Engineer: Which surface does this minibinder cover? The target is a bacterial PIN domain-containing protein: MTSNKKVFLDINIILDFLEQSRQRHEKTVELIEYLTINNYEICISEDMLTTIYYISKQKTTVLKFLKTIISQWTIFNLGEQVLNCAILAALENDQDLEDLLQCFCAKKNGCSAIITHDKSFYDCGINIFTASEFLQRMKI

The starting binder is: SPETRRELGQMIDALHRNAPRVLPAAKERKGLSDGEAARIRRQIDEDFRELREFAARNPDARVEIFIEAMEIVAAVN

Co-folded model of the target and the binder:
Amino acid sequence: MTSNKKVFLDINIILDFLEQSRQRHEKTVELIEYLTINNYEICISEDMLTTIYYISKQKTTVLKFLKTIISQWTIFNLGEQVLNCAILAALENDQDLEDLLQCFCAKKNGCSAIITHDKSFYDCGINIFTASEFLQRMKI
Amino acid sequence: SPETRRELGQMIDALHRNAPRVLPAAKERKGLSDGEAARIRRQIDEDFRELREFAARNPDARVEIFIEAMEIVAAVN
Repeated sequence: MTSNKKVFLDINIILDFLEQSRQRHEKTVELIEYLTINNYEICISEDMLTTIYYISKQKTTVLKFLKTIISQWTIFNLGEQVLNCAILAALENDQDLEDLLQCFCAKKNGCSAIITHDKSFYDCGINIFTASEFLQRMKI
Repeated sequence: SPETRRELGQMIDALHRNAPRVLPAAKERKGLSDGEAARIRRQIDEDFRELREFAARNPDARVEIFIEAMEIVAAVN
């Protein structure tokens, strides 16, 4: 598998997938199915696991989900370099630390795209798509 | 919708095809014979058949079906 199929998912994409009541749920399910069918390497960072668990209301369902993605998805460790870069950027700018951790993690690990609906997501030089934008670009 | 049902089936098929990827490592780790590994492979295939039947009856349960498909593959470990 080439690194050009590594797609990093923002944490809100995961939450949209897991929670049927969220506005973007249906589009996000379509995205995750598309990535799976087309053998994309779906990537997240390790810190997201605890945050997903903390935020989610259905703890048992979330734990089952987390257990299954450990063997099927790619979960990157952050590491000192990513932590330092993200903290320095947060100190220098009014930027969300979690977004910075995800962005620098995706960059260090060679992800070709980040999928998020956050228009203010930090620009670390990786192509950023909403779920709809990614599907429109790749399915046509 | 028909498109949604087709996408769901394609997703199940993609995850079902991952079973050959995980079974060799599990066979080695557990010290399984070829016969034992073959029985596990048949159980995986049976579980996916049942999942497809569930999906046909419950096409809107896409997240649950995705999680169950991933669990079937993960349980090999």

Analyst: It covers a mostly helical face, with a hydrophobic patch around the target's Phe17, Ile32, Phe65 and Trp73, bordered by acidic Glu26, Glu30 and Glu33. The binder meets it with helices 1 and 3. All structures and binding outcomes here come from computation, not measurement.

Engineer: What does L8I+L15E do?

Analyst: It is predicted to bind worse than the start, with no reliable placement. Binder Leu8 only grazes the target, but Leu15 rests on target Thr36, where a charge may be unwelcome.

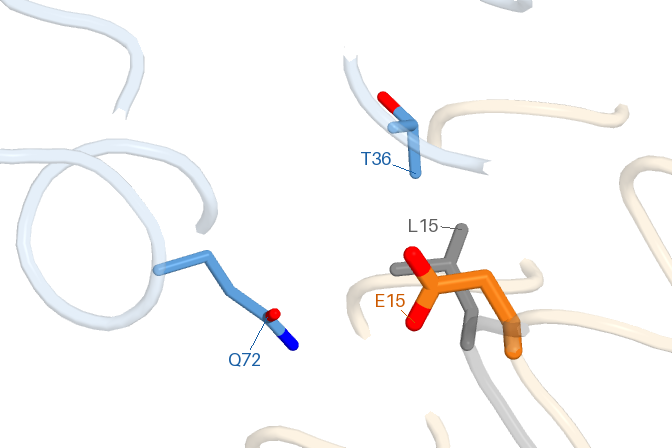
L15E near target Thr36 and Gln72, with the old side chain gray, the new one orange and target residues blue. Throughout, dashed lines are the polar contacts of just the one model drawn; the text goes by what most predictions agree on, which may be fewer bonds.

Engineer: And E7R+Q10Y?

Analyst: Predicted binding is worse, and the binder shifts. Its Glu7 sits near like charges on target Glu30 and Glu33 but pairs with Lys139, whereas Arg7 merely brushes Glu26. Tyr10 gives up Gln10's contact with target Ile37. Either edit could be responsible.

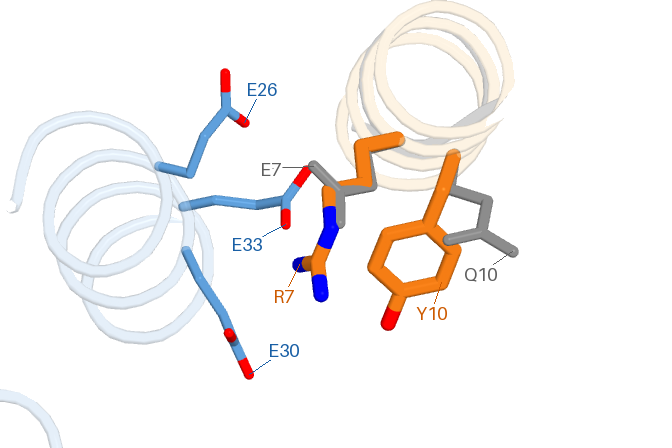
E7R+Q10Y near target Glu26, Glu30 and Glu33, with the old binder laid onto the new pose.

Engineer: How about Q10I+V63M?

Analyst: This pair is predicted to bind worse, and its position is uncertain. Binder Gln10 lies against target Ile37, and Val63 against Phe17. A longer methionine might crowd that patch, but its effect isn't isolated.

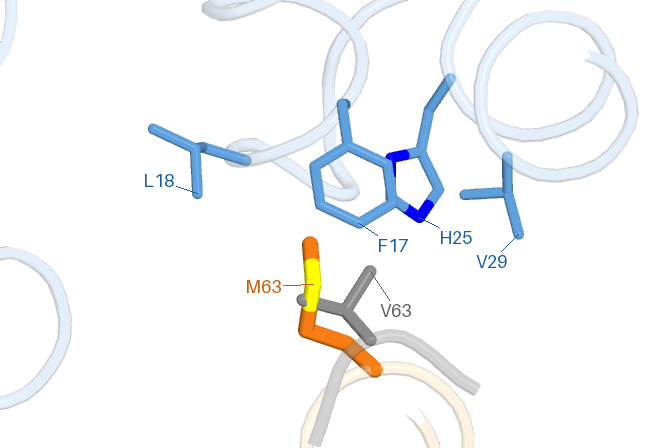
V63M beside target Phe17, Leu18, His25 and Val29.

Engineer: What about M11V+P20Y+P24E+M70L?

Analyst: It is predicted to bind about the same, so the start remains the running best. The shorter Val11 and Leu70 lose target Thr36 and Ile69 respectively but keep their other partners. Binder positions 20 and 24 make no lasting contact.

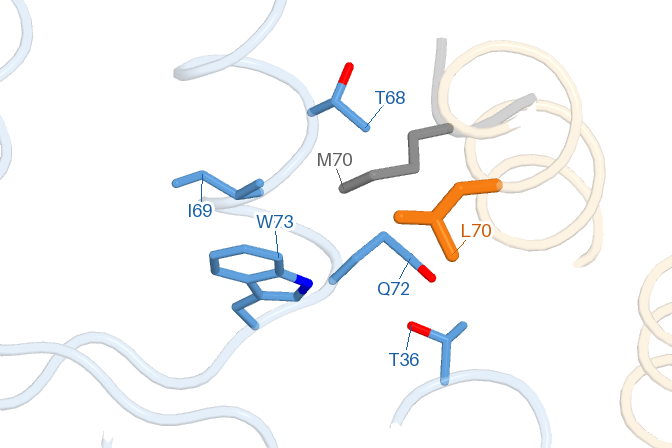
M70L among target Thr68, Ile69, Gln72 and Trp73.

Engineer: What happens with A19G?

Analyst: The design is predicted to bind far worse, with no dependable pose. Binder Ala19 has no steady target partner, so contacts don't explain this. Glycine's flexibility may destabilize helix 1.

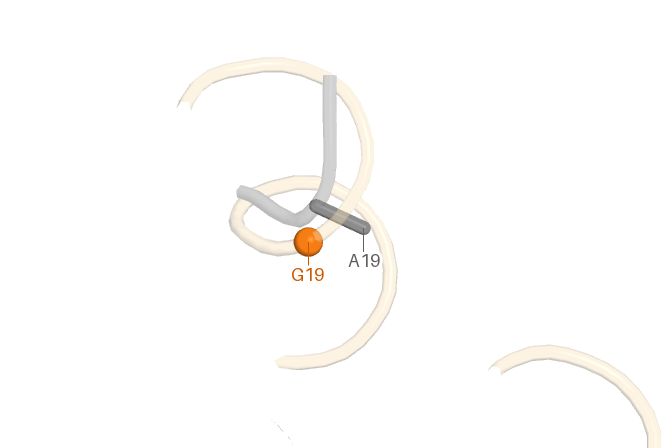
A19G, with the variant laid onto the earlier pose and no target residue close enough to draw.

Engineer: And L8N+E71Y?

Analyst: Far worse binding is predicted, and the binder finds no clear seat. Its Glu71 leans on target Thr68, where a ring may fit poorly. Polar Asn8 could also weaken the binder's fold.

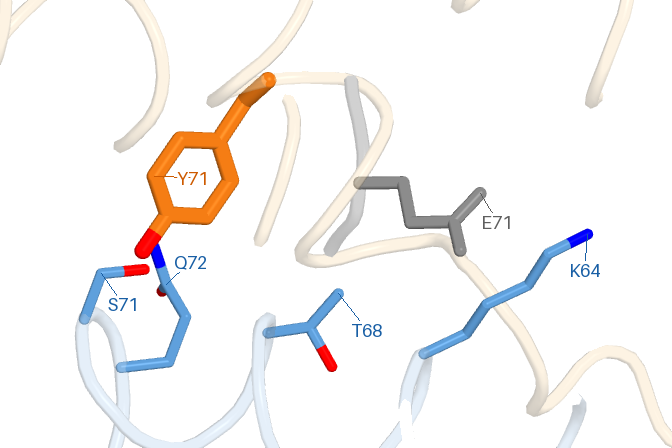
E71Y near target Lys64, Thr68 and Gln72, with the variant laid onto the earlier pose.

Engineer: Where does L15I+F66Y lead?

Analyst: It is predicted to bind better and becomes the running best. Binder Ile15 keeps leucine's contact with target Thr36. Tyr66 still meets target Phe17 and Ile32, adds Thr36, and hydrogen-bonds to Trp73, which phenylalanine only touches. That bond is a plausible gain, though the edits share the credit.

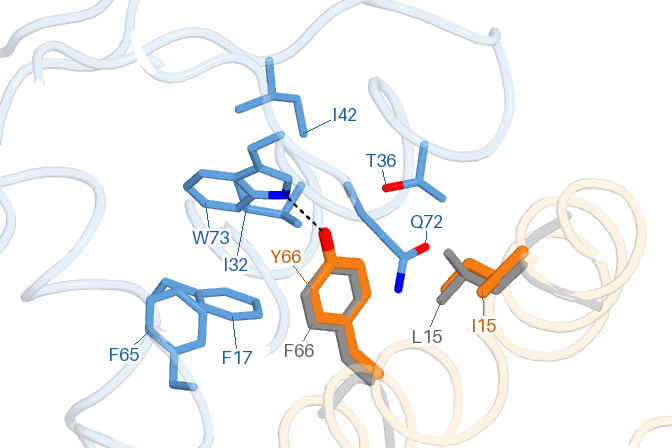
L15I+F66Y among target Phe17, Ile32, Thr36 and Trp73.

Engineer: On that design, what does L8I+I67V+E71M+A74Q do?

Analyst: It is predicted to bind far worse. Binder Ile8, Val67 and Met71 keep the old contacts, and Gln74 adds a hydrogen bond to the backbone of target Lys67. Yet binder Met11 loses Thr36 and Ile37, and Val73 loses Gln72, so the local gain may come with a poorer overall fit.

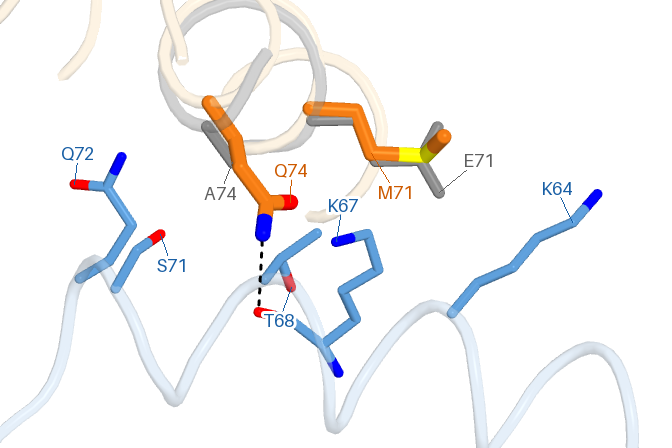
E71M+A74Q near target Lys67, Thr68, Ser71 and Gln72.

Engineer: And Y66H?

Analyst: This single edit is predicted to bind far worse. Binder His66 still touches target Phe17 and Ile32 but loses Thr36 and the bond to Trp73. The smaller, more polar ring probably fills this hydrophobic site poorly.

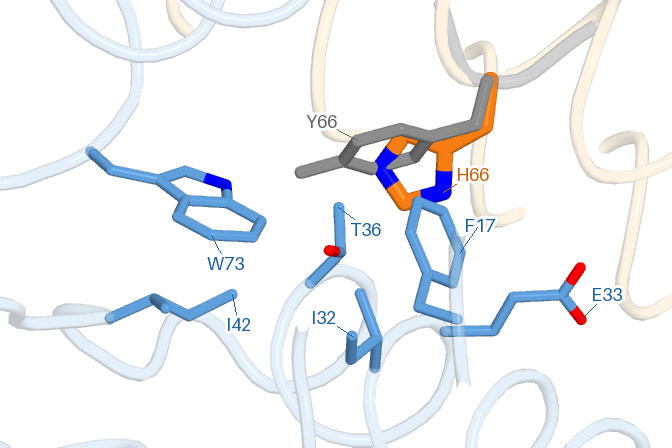
Y66H among target Phe17, Ile32, Thr36 and Trp73.

Engineer: How does R62L+M70N fare?

Analyst: The prediction is far worse binding. Binder Leu62 stays against target Val29 but cannot form arginine's salt bridges to Glu26 and Glu33. Asn70 still touches Thr68 and Gln72, but the backbone hydrogen bond to Gln72 disappears. Both losses may matter.

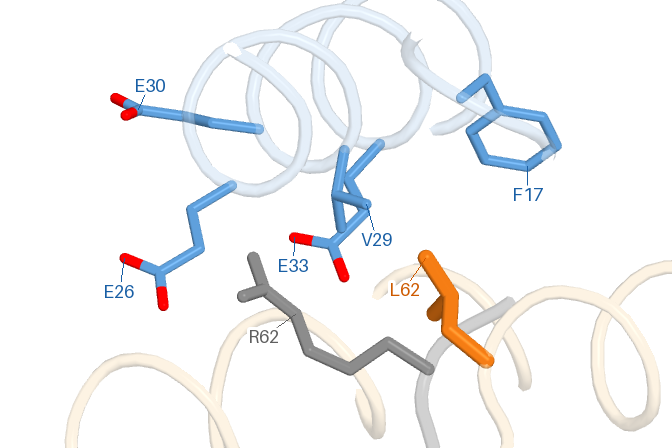
R62L near target Glu26, Val29 and Glu33.

Engineer: What about Q10L+A14D+V63D+M70N?

Analyst: It is predicted to bind far worse, with no trustworthy arrangement. Binder Ala14 and Val63 lie against target Thr36 and Phe17, and burying aspartates there is probably costly. The other edits may contribute.

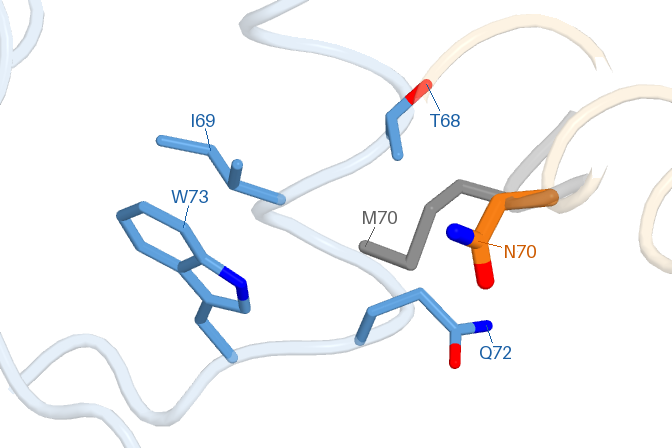
M70N beside target Thr68, Ile69, Gln72 and Trp73.

Engineer: And A74D?

Analyst: Better binding is predicted, so it joins the running best. Binder Ala74 hardly reaches the target, while Asp74 forms a salt bridge with Lys67 and nestles against Thr68. Binder Asn18 and Asn77 also gain hydrogen bonds to target Gln72 and Ser71. The charge pair probably secures this end of helix 3.

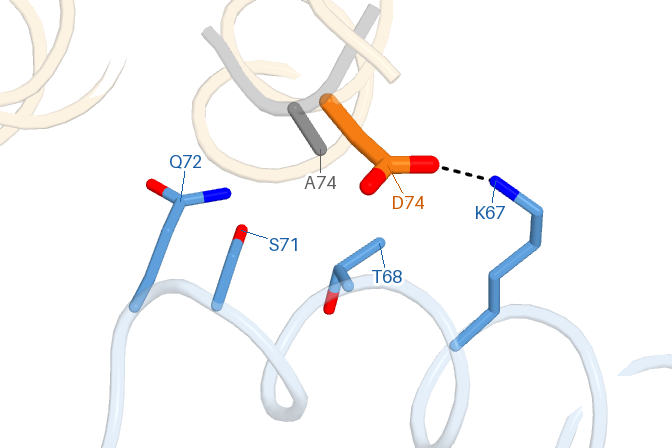
A74D near target Lys67, Thr68, Ser71 and Gln72.

Engineer: From there, what does M11I+I15L+Y66F+D74S do?

Analyst: It is predicted to bind far worse, and no convincing pose emerges. It removes the binder's hydroxyl that bonds to target Trp73 and the charge that pairs with Lys67, while reshaping the residues facing Thr36. The causes can't be separated.

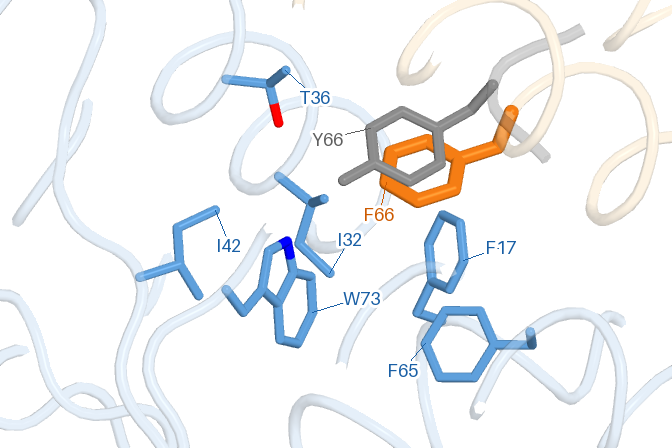
Y66F among target Phe17, Ile32, Thr36 and Trp73.

Engineer: And A14E+N18D+R62L+V73Y?

Analyst: Predicted binding is far worse, with the placement unresolved. The binder loses the arginine that pairs with target Glu26 and Glu33, and gains acids where it faces Thr36 and Gln72. That plausibly clashes with an already acidic surface, and Tyr73 may be too bulky beside Gln72.

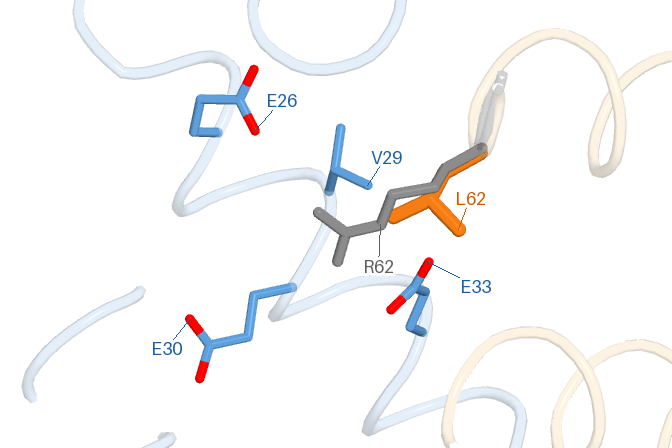
R62L near target Glu26, Val29 and Glu33, with the variant laid onto the earlier pose.

Engineer: How about M11I+Y66F+E68M+D74S?

Analyst: It too is predicted to bind far worse, without a settled pose. Binder Glu68 has no regular target contact. Since Ile15 stays in this step, suspicion falls on the recurring M11I+Y66F+D74S, which gives up the bonds to target Trp73 and Lys67.

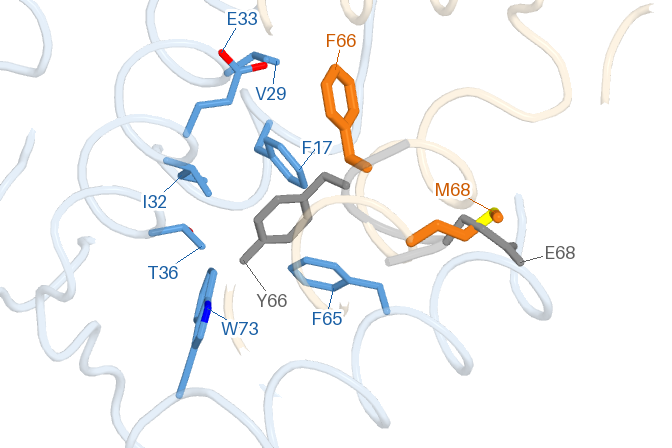
Y66F+E68M, with target Phe17, Ile32, Phe65 and Trp73.

Engineer: What comes of E7W+L8K+M11F+R21S?

Analyst: It is predicted to bind worse. Binder Trp7 lies across target Glu30 and Glu33, and Phe11 keeps methionine's partners, while Lys8 and Ser21 make no steady contact. The pose shifts, parting binder Gln10 from target Ile37, and Ala14 and Ile15 from Thr36. The large rings may displace helix 1.

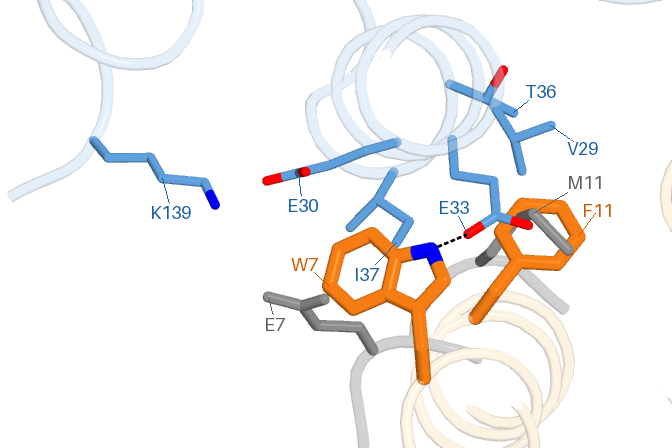
E7W+M11F near target Glu30, Glu33, Thr36 and Ile37.

Engineer: And E7R+H16Q+P20Y+P24A?

Analyst: This is predicted to bind better and becomes the running best. Binder Arg7 replaces a repulsion with a salt bridge to target Glu33 and rests on Glu30, although binder Arg62 loses its own bridge to Glu33. The other edited positions make no stable contact, but replacing prolines may steady helix 1. E7R also appears in the losing step with Q10Y, so its benefit is unproven and may depend on context.

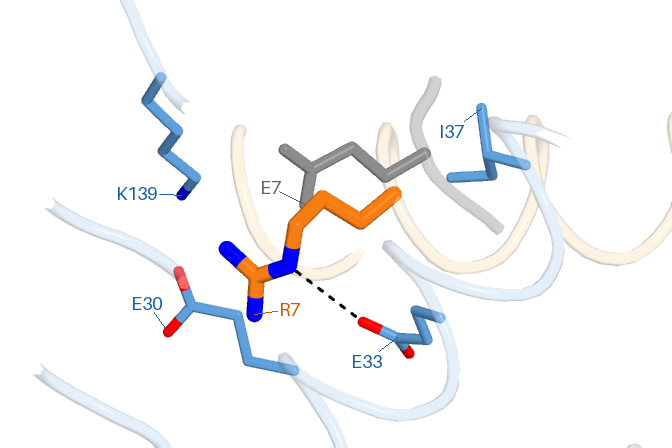
E7R near target Glu30, Glu33, Ile37 and Lys139.

Engineer: Which design is best overall?

Analyst: The one carrying E7R+L15I+H16Q+P20Y+P24A+F66Y+A74D. It is predicted to bind far better than the start, with a confidently modelled interface: SPETRRRLGQMIDAIQRNAYRVLAAAKERKGLSDGEAARIRRQIDEDFRELREFAARNPDARVEIYIEAMEIVDAVN

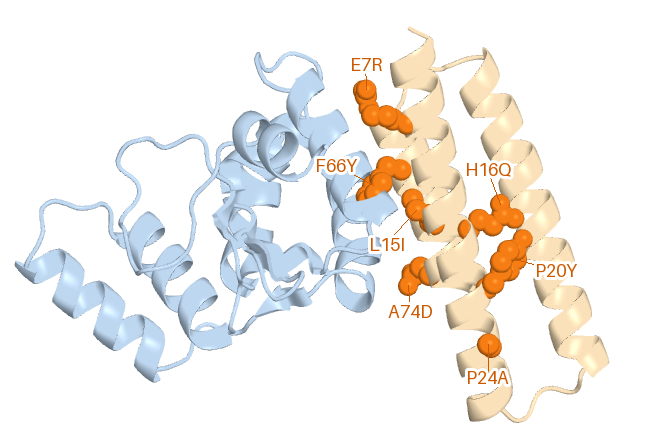
The final complex, with the target pale blue, the binder pale orange and side chains that differ from the start as orange spheres.

Engineer: So what does this target want from a binder?

Analyst: The predictions favor a hydrophobic center with matched charges around it. On binder helix 3, Tyr66 fills the patch at target Phe17, Ile32 and Phe65 and hydrogen-bonds to Trp73. Nonpolar Val63, Ile67 and Met70 flank it. On helix 1, Met11, Ala14 and Ile15 cover target Thr36, and Gln10 meets Ile37.

At the edges, they favor binder Asp74 opposite target Lys67, and arginines at 62 and, less certainly, 7 opposite the glutamates.

They disfavor histidine at binder position 66 and glycine at 19. With less certainty, since these edits come in groups, they also disfavor acids at 14, 15 and 63, bulky rings at 7, 10 and 11, and swapping Arg62 for leucine or Met70 for asparagine.